Designing a minibinder for a putative quinol monooxygenase

A lysine near the end of a methionine-rich helix marks this site on the target, a putative quinol monooxygenase from Sphingorhabdus sp. The binder has 90 residues and meets the site with two helices and the loop between them. All structures here are computed, and every change in binding is a prediction rather than a measurement.

Target sequence: MVMIALMIIVMGHIRVRPEDTELFRRRLSDHAATVRGFDGCLHYAIAADMEDAGLWWISERWRDRETQGAHMAGDHMARFNMMMKHVKITEARIESFETDQPGQWLIRT

Starting binder: HRMTPEERRARQRRIRRMQQRLSDAFGRISLILIQLLTLVREANGGQDDPDPENAWEPASPGEEIVAELFNISRRIFRALRKILQRLARL

The predicted pose of the binder on its target:
Amino acid sequence: MVMIALMIIVMGHIRVRPEDTELFRRRLSDHAATVRGFDGCLHYAIAADMEDAGLWWISERWRDRETQGAHMAGDHMARFNMMMKHVKITEARIESFETDQPGQWLIRT
Amino acid sequence: HRMTPEERRARQRRIRRMQQRLSDAFGRISLILIQLLTLVREANGGQDDPDPENAWEPASPGEEIVAELFNISRRIFRALRKILQRLARL
Repeated sequence: MVMIALMIIVMGHIRVRPEDTELFRRRLSDHAATVRGFDGCLHYAIAADMEDAGLWWISERWRDRETQGAHMAGDHMARFNMMMKHVKITEARIESFETDQPGQWLIRT
Repeated sequence: HRMTPEERRARQRRIRRMQQRLSDAFGRISLILIQLLTLVREANGGQDDPDPENAWEPASPGEEIVAELFNISRRIFRALRKILQRLARL
């Protein structure tokens, strides 16, 4: 029996100038598709706020600190960070949390 | 000399806290560097990249400096992660 690794939850938001929203959406969509294929990525979703133009919400779930850290330091991330030079970020808050066991409510229809 | 179970659990919690702080620091530095990159681009009048398909590549001397800072930051982060992972296994 190996030690149970703590999962990593990432939650946050990024605000971009409204005129940059379409460029941001396209760059982020390509990036998210790449990230979802990474080892240890259990969930990666980014959503535009329904009412606040330029506001984007981020949620991620990673198997462990090792895989989440490899993502943070990865070449794909470095490339994405450079591509963000064309997008004016006016606000950002990104937080991570460790958890050992999620509670679940499941609805199937 | 052998640690008690309580001493081992306390050590592991301390290492996990350090891993968390390292990840937070790297995330904060990365965000600052992105904002710096935007400022460098604005200082150049927002000129278009010569090749839009390679927008991830530096297009000016200022962008080259910021890209190097990203690389330095990544190397430091990777090295510290490796040390903490090794310590967690001891």

In the starting model, the binder's loop and the adjoining parts of both helices surround that lysine, K85, and nearby target M82. Binder helix 2 continues past target D75, A73 and E66, while helix 1 reaches a target strand at A92 and S96. Each mutant is made by editing the running best binder.

1. Is Q85N, in helix 2, a neutral change as far as binding goes? Prediction: yes, neutral. The binder's glutamine rests against target E66, and the shorter asparagine hydrogen-bonds to it instead. Elsewhere, binder R8 meets target M1, while binder D49 and A55 lose their polar links to target K85. These changes may offset one another, and the starting design remains the running best.

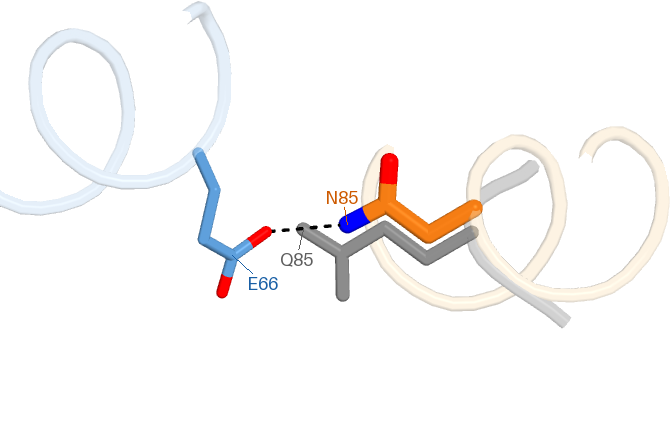
Q85N beside target E66, with the old side chain in gray, the new one in orange and the target residue in blue. Throughout, dashed lines are the polar contacts of just the one model drawn; a bond that most other predictions lack is treated as absent in the text.

2. Is the interaction with the target likely to be reinforced by R81M, in helix 2? Prediction: yes, likely reinforced. The arginine hydrogen-bonds to the backbone of target E66 and touches target G69. Methionine gives up both and lies against target R65. A flexible, uncharged side chain plausibly suits this spot because it can pack along the target's arginine without bringing another positive charge near it. R81M is carried forward.

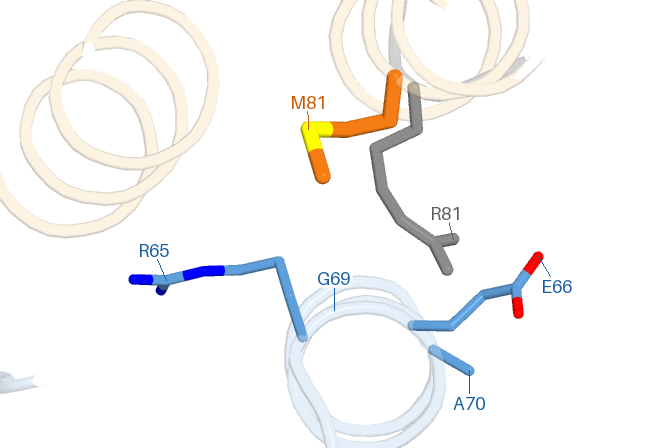
R81M with target R65, E66, G69 and A70.

3. Relative to the running best, is the mutant with R16I, F26W and P50V a tighter or a looser binder? Prediction: much looser. In helix 1, binder R16 touches target L6 and forms a salt bridge with target E98, whereas isoleucine meets only target M3. The tryptophan stays on target M72 and bonds to its backbone, but leaves target A73. Binder loop position 50 has no steady contact either way. The lost salt bridge is a reasonable suspect, though the edits cannot be judged separately. None is kept.

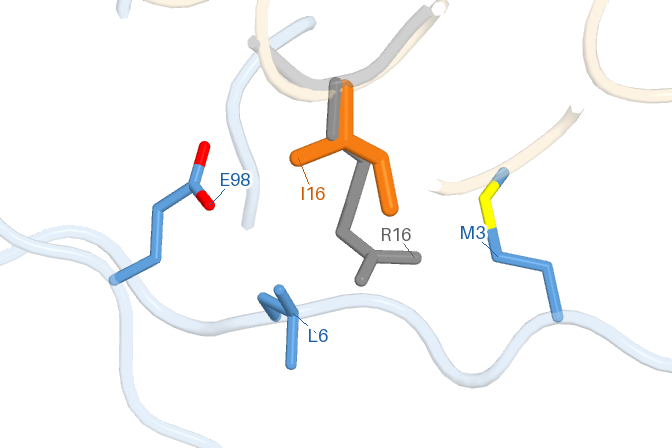
R16I with target M3, L6 and E98.

4. Does A59S, in the loop, leave binding as it is? Prediction: yes, it is neutral. Alanine and serine both merely graze target K85, so the added hydroxyl finds no steady partner on the target. A backbone hydrogen bond appears between binder A55 and target H86 without an evident benefit, and the running best keeps alanine.

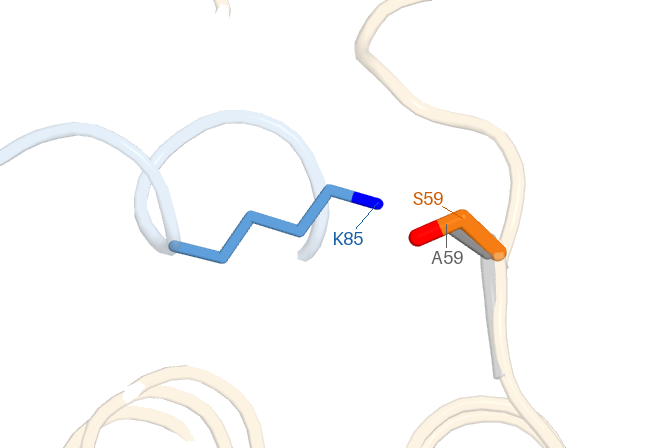
A59S near target K85.

5. Are L37F, E63R and A67T together likely to strengthen the interaction? Prediction: no, likely badly undermined. Phenylalanine in helix 1 keeps the leucine's contacts with target M82 and K85, and threonine in helix 2 still touches M82. The sharpest change is at binder E63, also in helix 2, whose salt bridge to K85 vanishes with the charge reversal. Binder R41 and E57 lose hold of that lysine too. Placing a positive side chain near K85 probably disrupts its surroundings, although no mutant isolates this edit. All three edits are dropped.

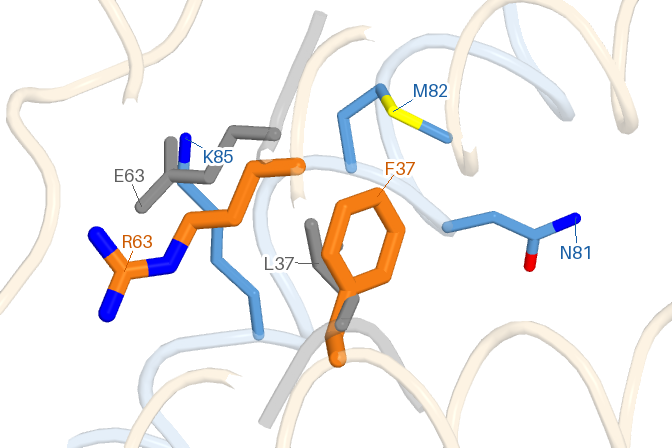
L37F and E63R with target N81, M82 and K85.

6. Does R74F, in helix 2, give a tighter or a looser binder than the running best? Prediction: much looser. Binder R74 forms a salt bridge with target D75, hydrogen-bonds to the backbone of target A73 and G74, and lies against A73 and A78. Phenylalanine keeps the packing and adds target M77, but its ring offers neither charge nor hydrogen-bond donors. Since this edit stands alone, it suggests that nonpolar contact cannot replace the arginine's polar bonds. The arginine stays.

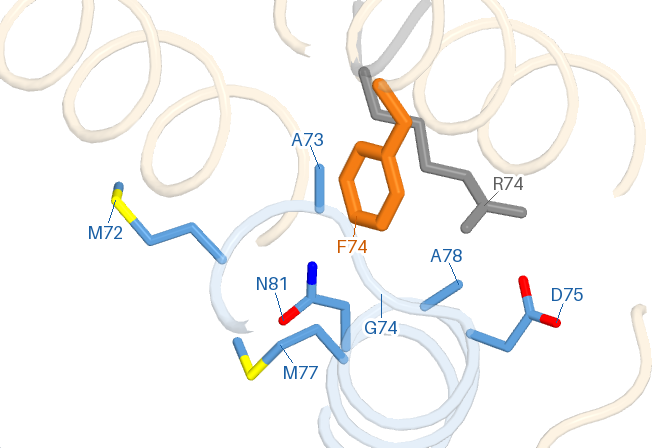
R74F with target A73, G74, D75, M77 and A78 among the surrounding residues.

7. Is L37I, in helix 1, neutral for binding? Prediction: yes, neutral. Isoleucine sits against target M82 and K85 just as leucine does. The two are equally large and nonpolar, so either seems able to cover the methionine and the hydrocarbon part of the lysine. The running best is unchanged.

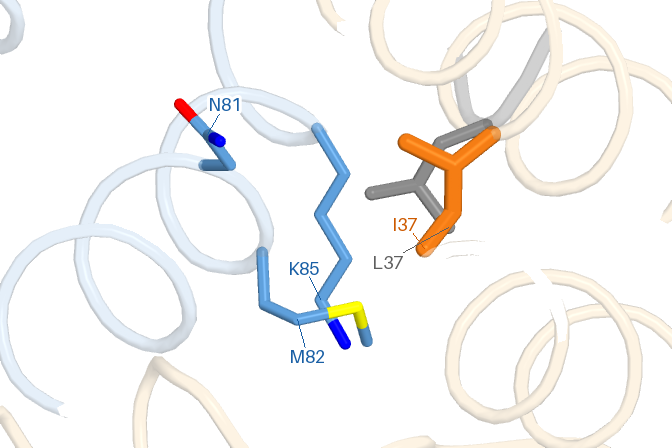
L37I with target N81, M82 and K85.

8. Is F70Y, in helix 2, likely to reinforce the interaction? Prediction: no, likely left as is. Phenylalanine lies over target N81 and M82. Tyrosine hydrogen-bonds to N81 and exchanges M82 for target A78, while binder L37 and R74 each lose some packing. The new bond may only repay what is lost, particularly as a hydroxyl must shed water to make it. The edit is not kept.

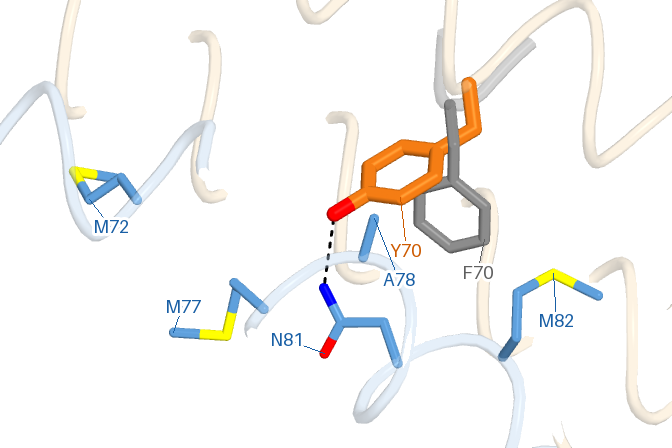
F70Y with target M72, M77, A78, N81 and M82.

9. Compared with the running best, does the mutant with I34D, E42S and W56V bind more tightly or more loosely? Prediction: far more loosely. Beforehand, I34 in binder helix 1 rests on target N81, binder E42 skims target K88, and W56 in the binder loop covers target R79 and M83. The mutant cannot be placed reliably on the target, so its contacts are unknown. Putting a charge at a packed position and shrinking a broad aromatic side chain could both be costly, but that is conjecture. The edits are discarded.

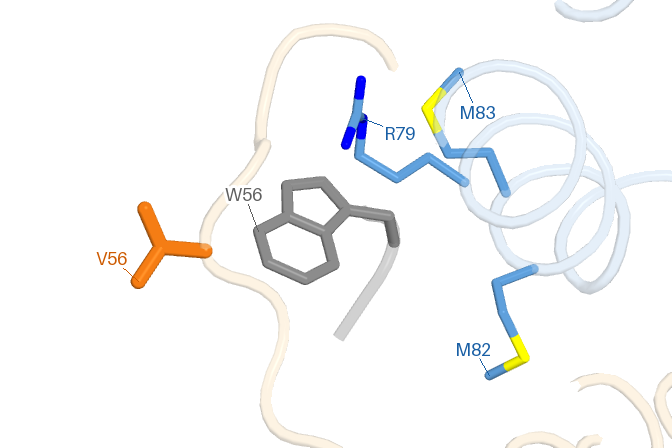
W56V with target R79, M82 and M83, the mutant superimposed on the earlier design's pose.

10. Is E57M, in the loop, a neutral change for binding? Prediction: yes, neutral. This binder position makes a backbone hydrogen bond to target K85, and the bond survives the swap. A main-chain contact would explain why replacing a charged side chain with a nonpolar one matters so little. The running best retains glutamate.

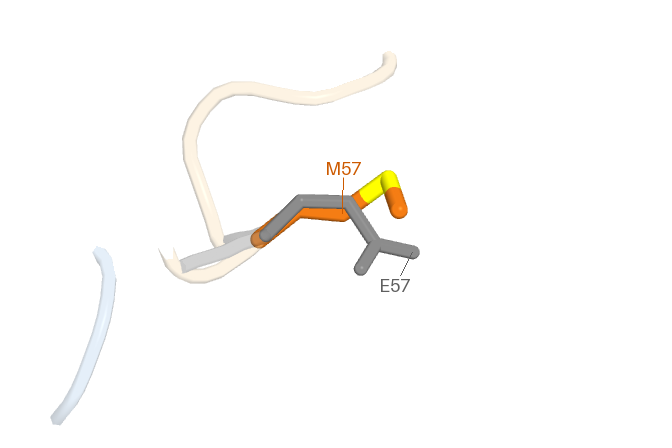
E57M, with no target residue near enough to be drawn.

11. Are S30N, W56Y and R74H likely to reinforce the interaction? Prediction: no, likely severely undermined. The asparagine in helix 1 only brushes target M72 and N81. The tyrosine preserves the loop's contacts with target R79 and M83 and adds a hydrogen bond to target R27. The histidine, shorter than arginine and mostly uncharged, still bonds to the backbone of target A73 but loses target G74 and the salt bridge to D75. That loss echoes R74F and is a likely contributor, though the other edits may share the blame. Nothing is carried forward.

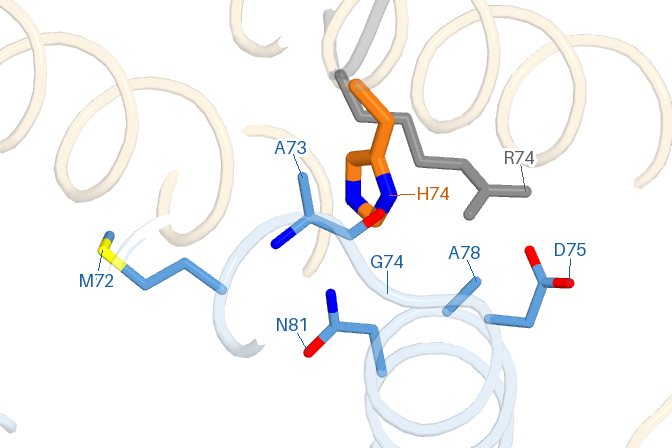
R74H with target M72, A73, G74, D75, A78 and N81.

12. Is the mutant with E42V, A55V and E63G a tighter or a looser binder than the running best? Prediction: looser. Binder position 42 loses its faint touch on target K88, while the loop's new valine settles against target R79, M82 and M83. Glycine removes binder E63's salt bridge to target K85 and may also make helix 2 less stable. Binder E57 lets go of K85, and binder P58 of M82. The added packing apparently cannot cover these losses, and the running best stands.

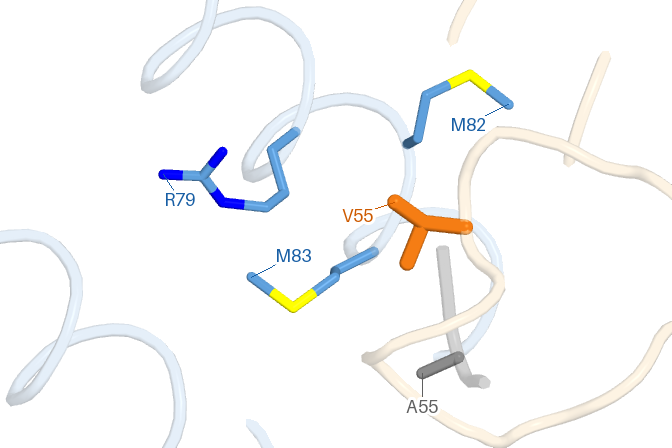
A55V with target R79, M82 and M83, the old binder superimposed on the new pose.

13. Does A67R, in helix 2, leave binding unchanged? Prediction: yes, it is neutral. Arginine touches target M82 as alanine does, presumably through its hydrocarbon stem, and gains no salt bridge to the target. There seems to be room for a long side chain here, but no reward for length alone. The edit is set aside.

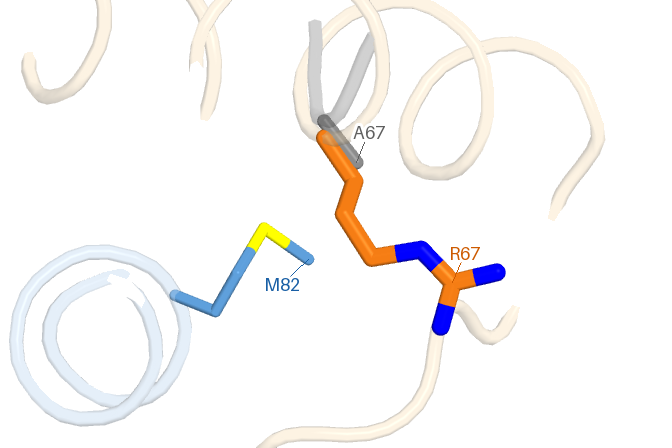
A67R beside target M82.

14. Is the interaction likely to be strengthened by D24N, A59Q and R74Y? Prediction: no, likely greatly weakened. Binder positions 24, in helix 1, and 59, in the loop, stay at the fringes of target S96 and K85 respectively. The tyrosine touches target A78 and hydrogen-bonds to target N81, but abandons the arginine's bonds to target A73, G74 and D75. Although the edits come together, the result fits the idea that a hydrogen bond elsewhere cannot replace that network. None is kept.

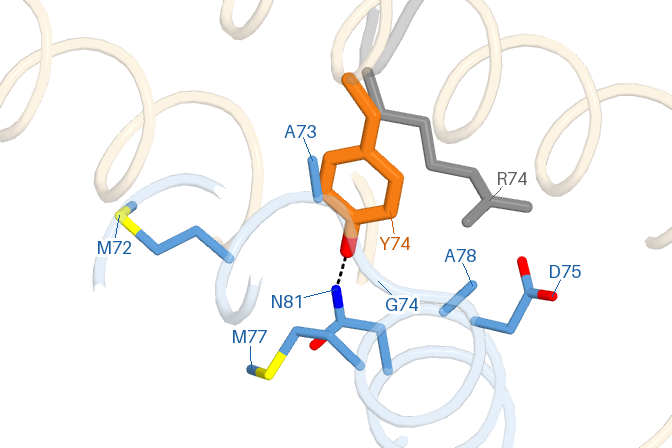
R74Y with target A73, G74, D75, A78 and N81 among the surrounding residues.

15. Relative to the running best, is the mutant with T38N, A67Q and A88L a tighter or a looser binder? Prediction: tighter. In helix 1, binder T38 makes only glancing contact with the end of the target's methionine-rich helix, whereas asparagine hydrogen-bonds to the backbone of target M84 and K85. In helix 2, the glutamine keeps the contact with target M82, and the leucine just reaches target M3, which binder Q12 now also meets. An amide suits the free carbonyls at a helix end, making T38N an attractive explanation, but the gain belongs to the set. All three edits are carried forward.

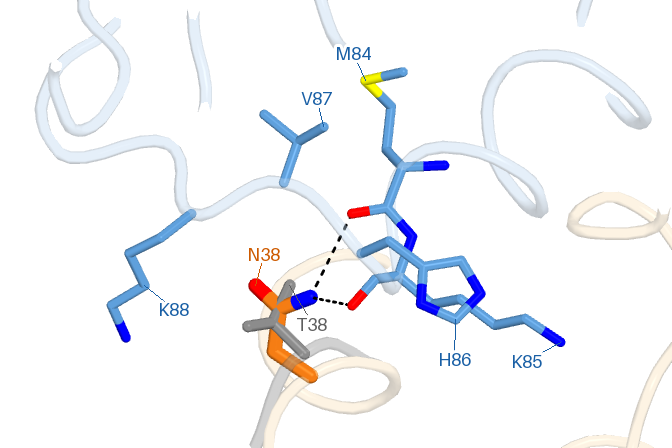
T38N with target M84, K85, H86, V87 and K88.

16. Taken together, are S23T, F26Y and Q85N neutral as far as binding goes? Prediction: yes, neutral. In helix 1, the threonine makes firmer contact with target M72 than serine does, and the tyrosine bonds to that residue's backbone while leaving target A73. The asparagine in helix 2 rests against target E66, which the glutamine now only grazes. The binder loop also gains hydrogen bonds to target H86 and R27. The contacts do not explain why these additions bring no benefit, and the running best stays as it is.

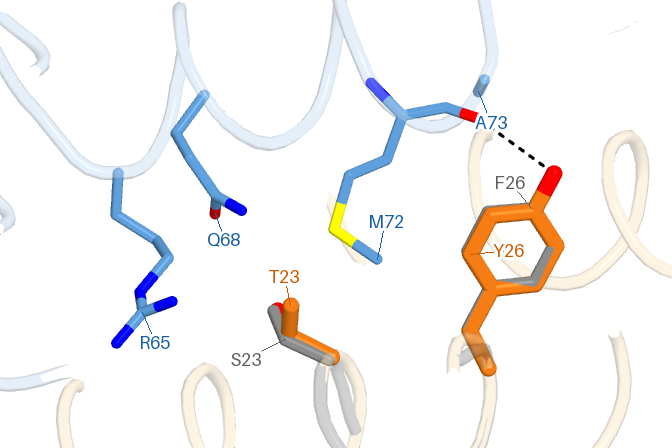
F26Y and S23T with target R65, Q68, M72 and A73.

The best design overall is mutant 15, which carries R81M, T38N, A67Q and A88L. It is predicted to bind more tightly than the starting design, and its interface is modelled with confidence.

Final binder: HRMTPEERRARQRRIRRMQQRLSDAFGRISLILIQLLNLVREANGGQDDPDPENAWEPASPGEEIVQELFNISRRIFRALMKILQRLLRL

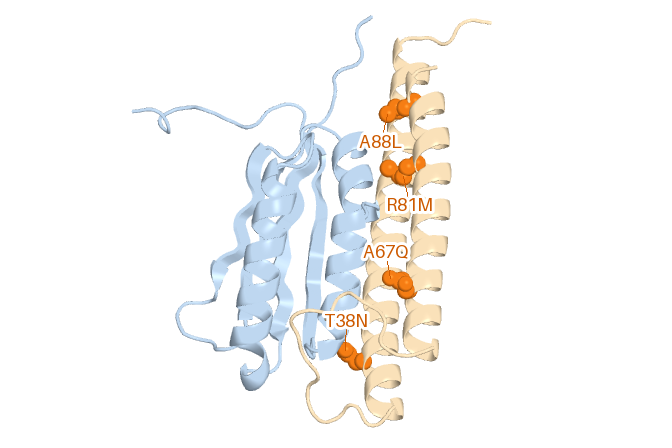
The whole final complex, with the target in pale blue, the binder in pale orange and the side chains that differ from the start as orange spheres.

The predictions most clearly favor arginine at binder position 74, where it pairs with target D75 and bonds to the backbone of target A73 and G74. Around target K85, they favor a negative charge at binder position 63 and a medium-sized nonpolar side chain, leucine or isoleucine, at 37. Beside target R65, they prefer methionine to arginine at binder position 81. The cases for binder E63, for an amide at 38 and for R16 opposite target E98 rest on combined edits and are less certain.

In the model, binder F26, I34, W56, F70 and F77 supply broad nonpolar packing along the target's helices, while positions 57, 59 and 67 tolerate the single edits tried. The predictions argue against aromatic replacements for binder R74 and, more tentatively, against removing or reversing the charge of E63, or putting a charge at 34 while shrinking W56. They favor keeping the salt bridges to target D75, K85 and E98, since an extra hydrogen bond elsewhere often leaves predicted binding where it is.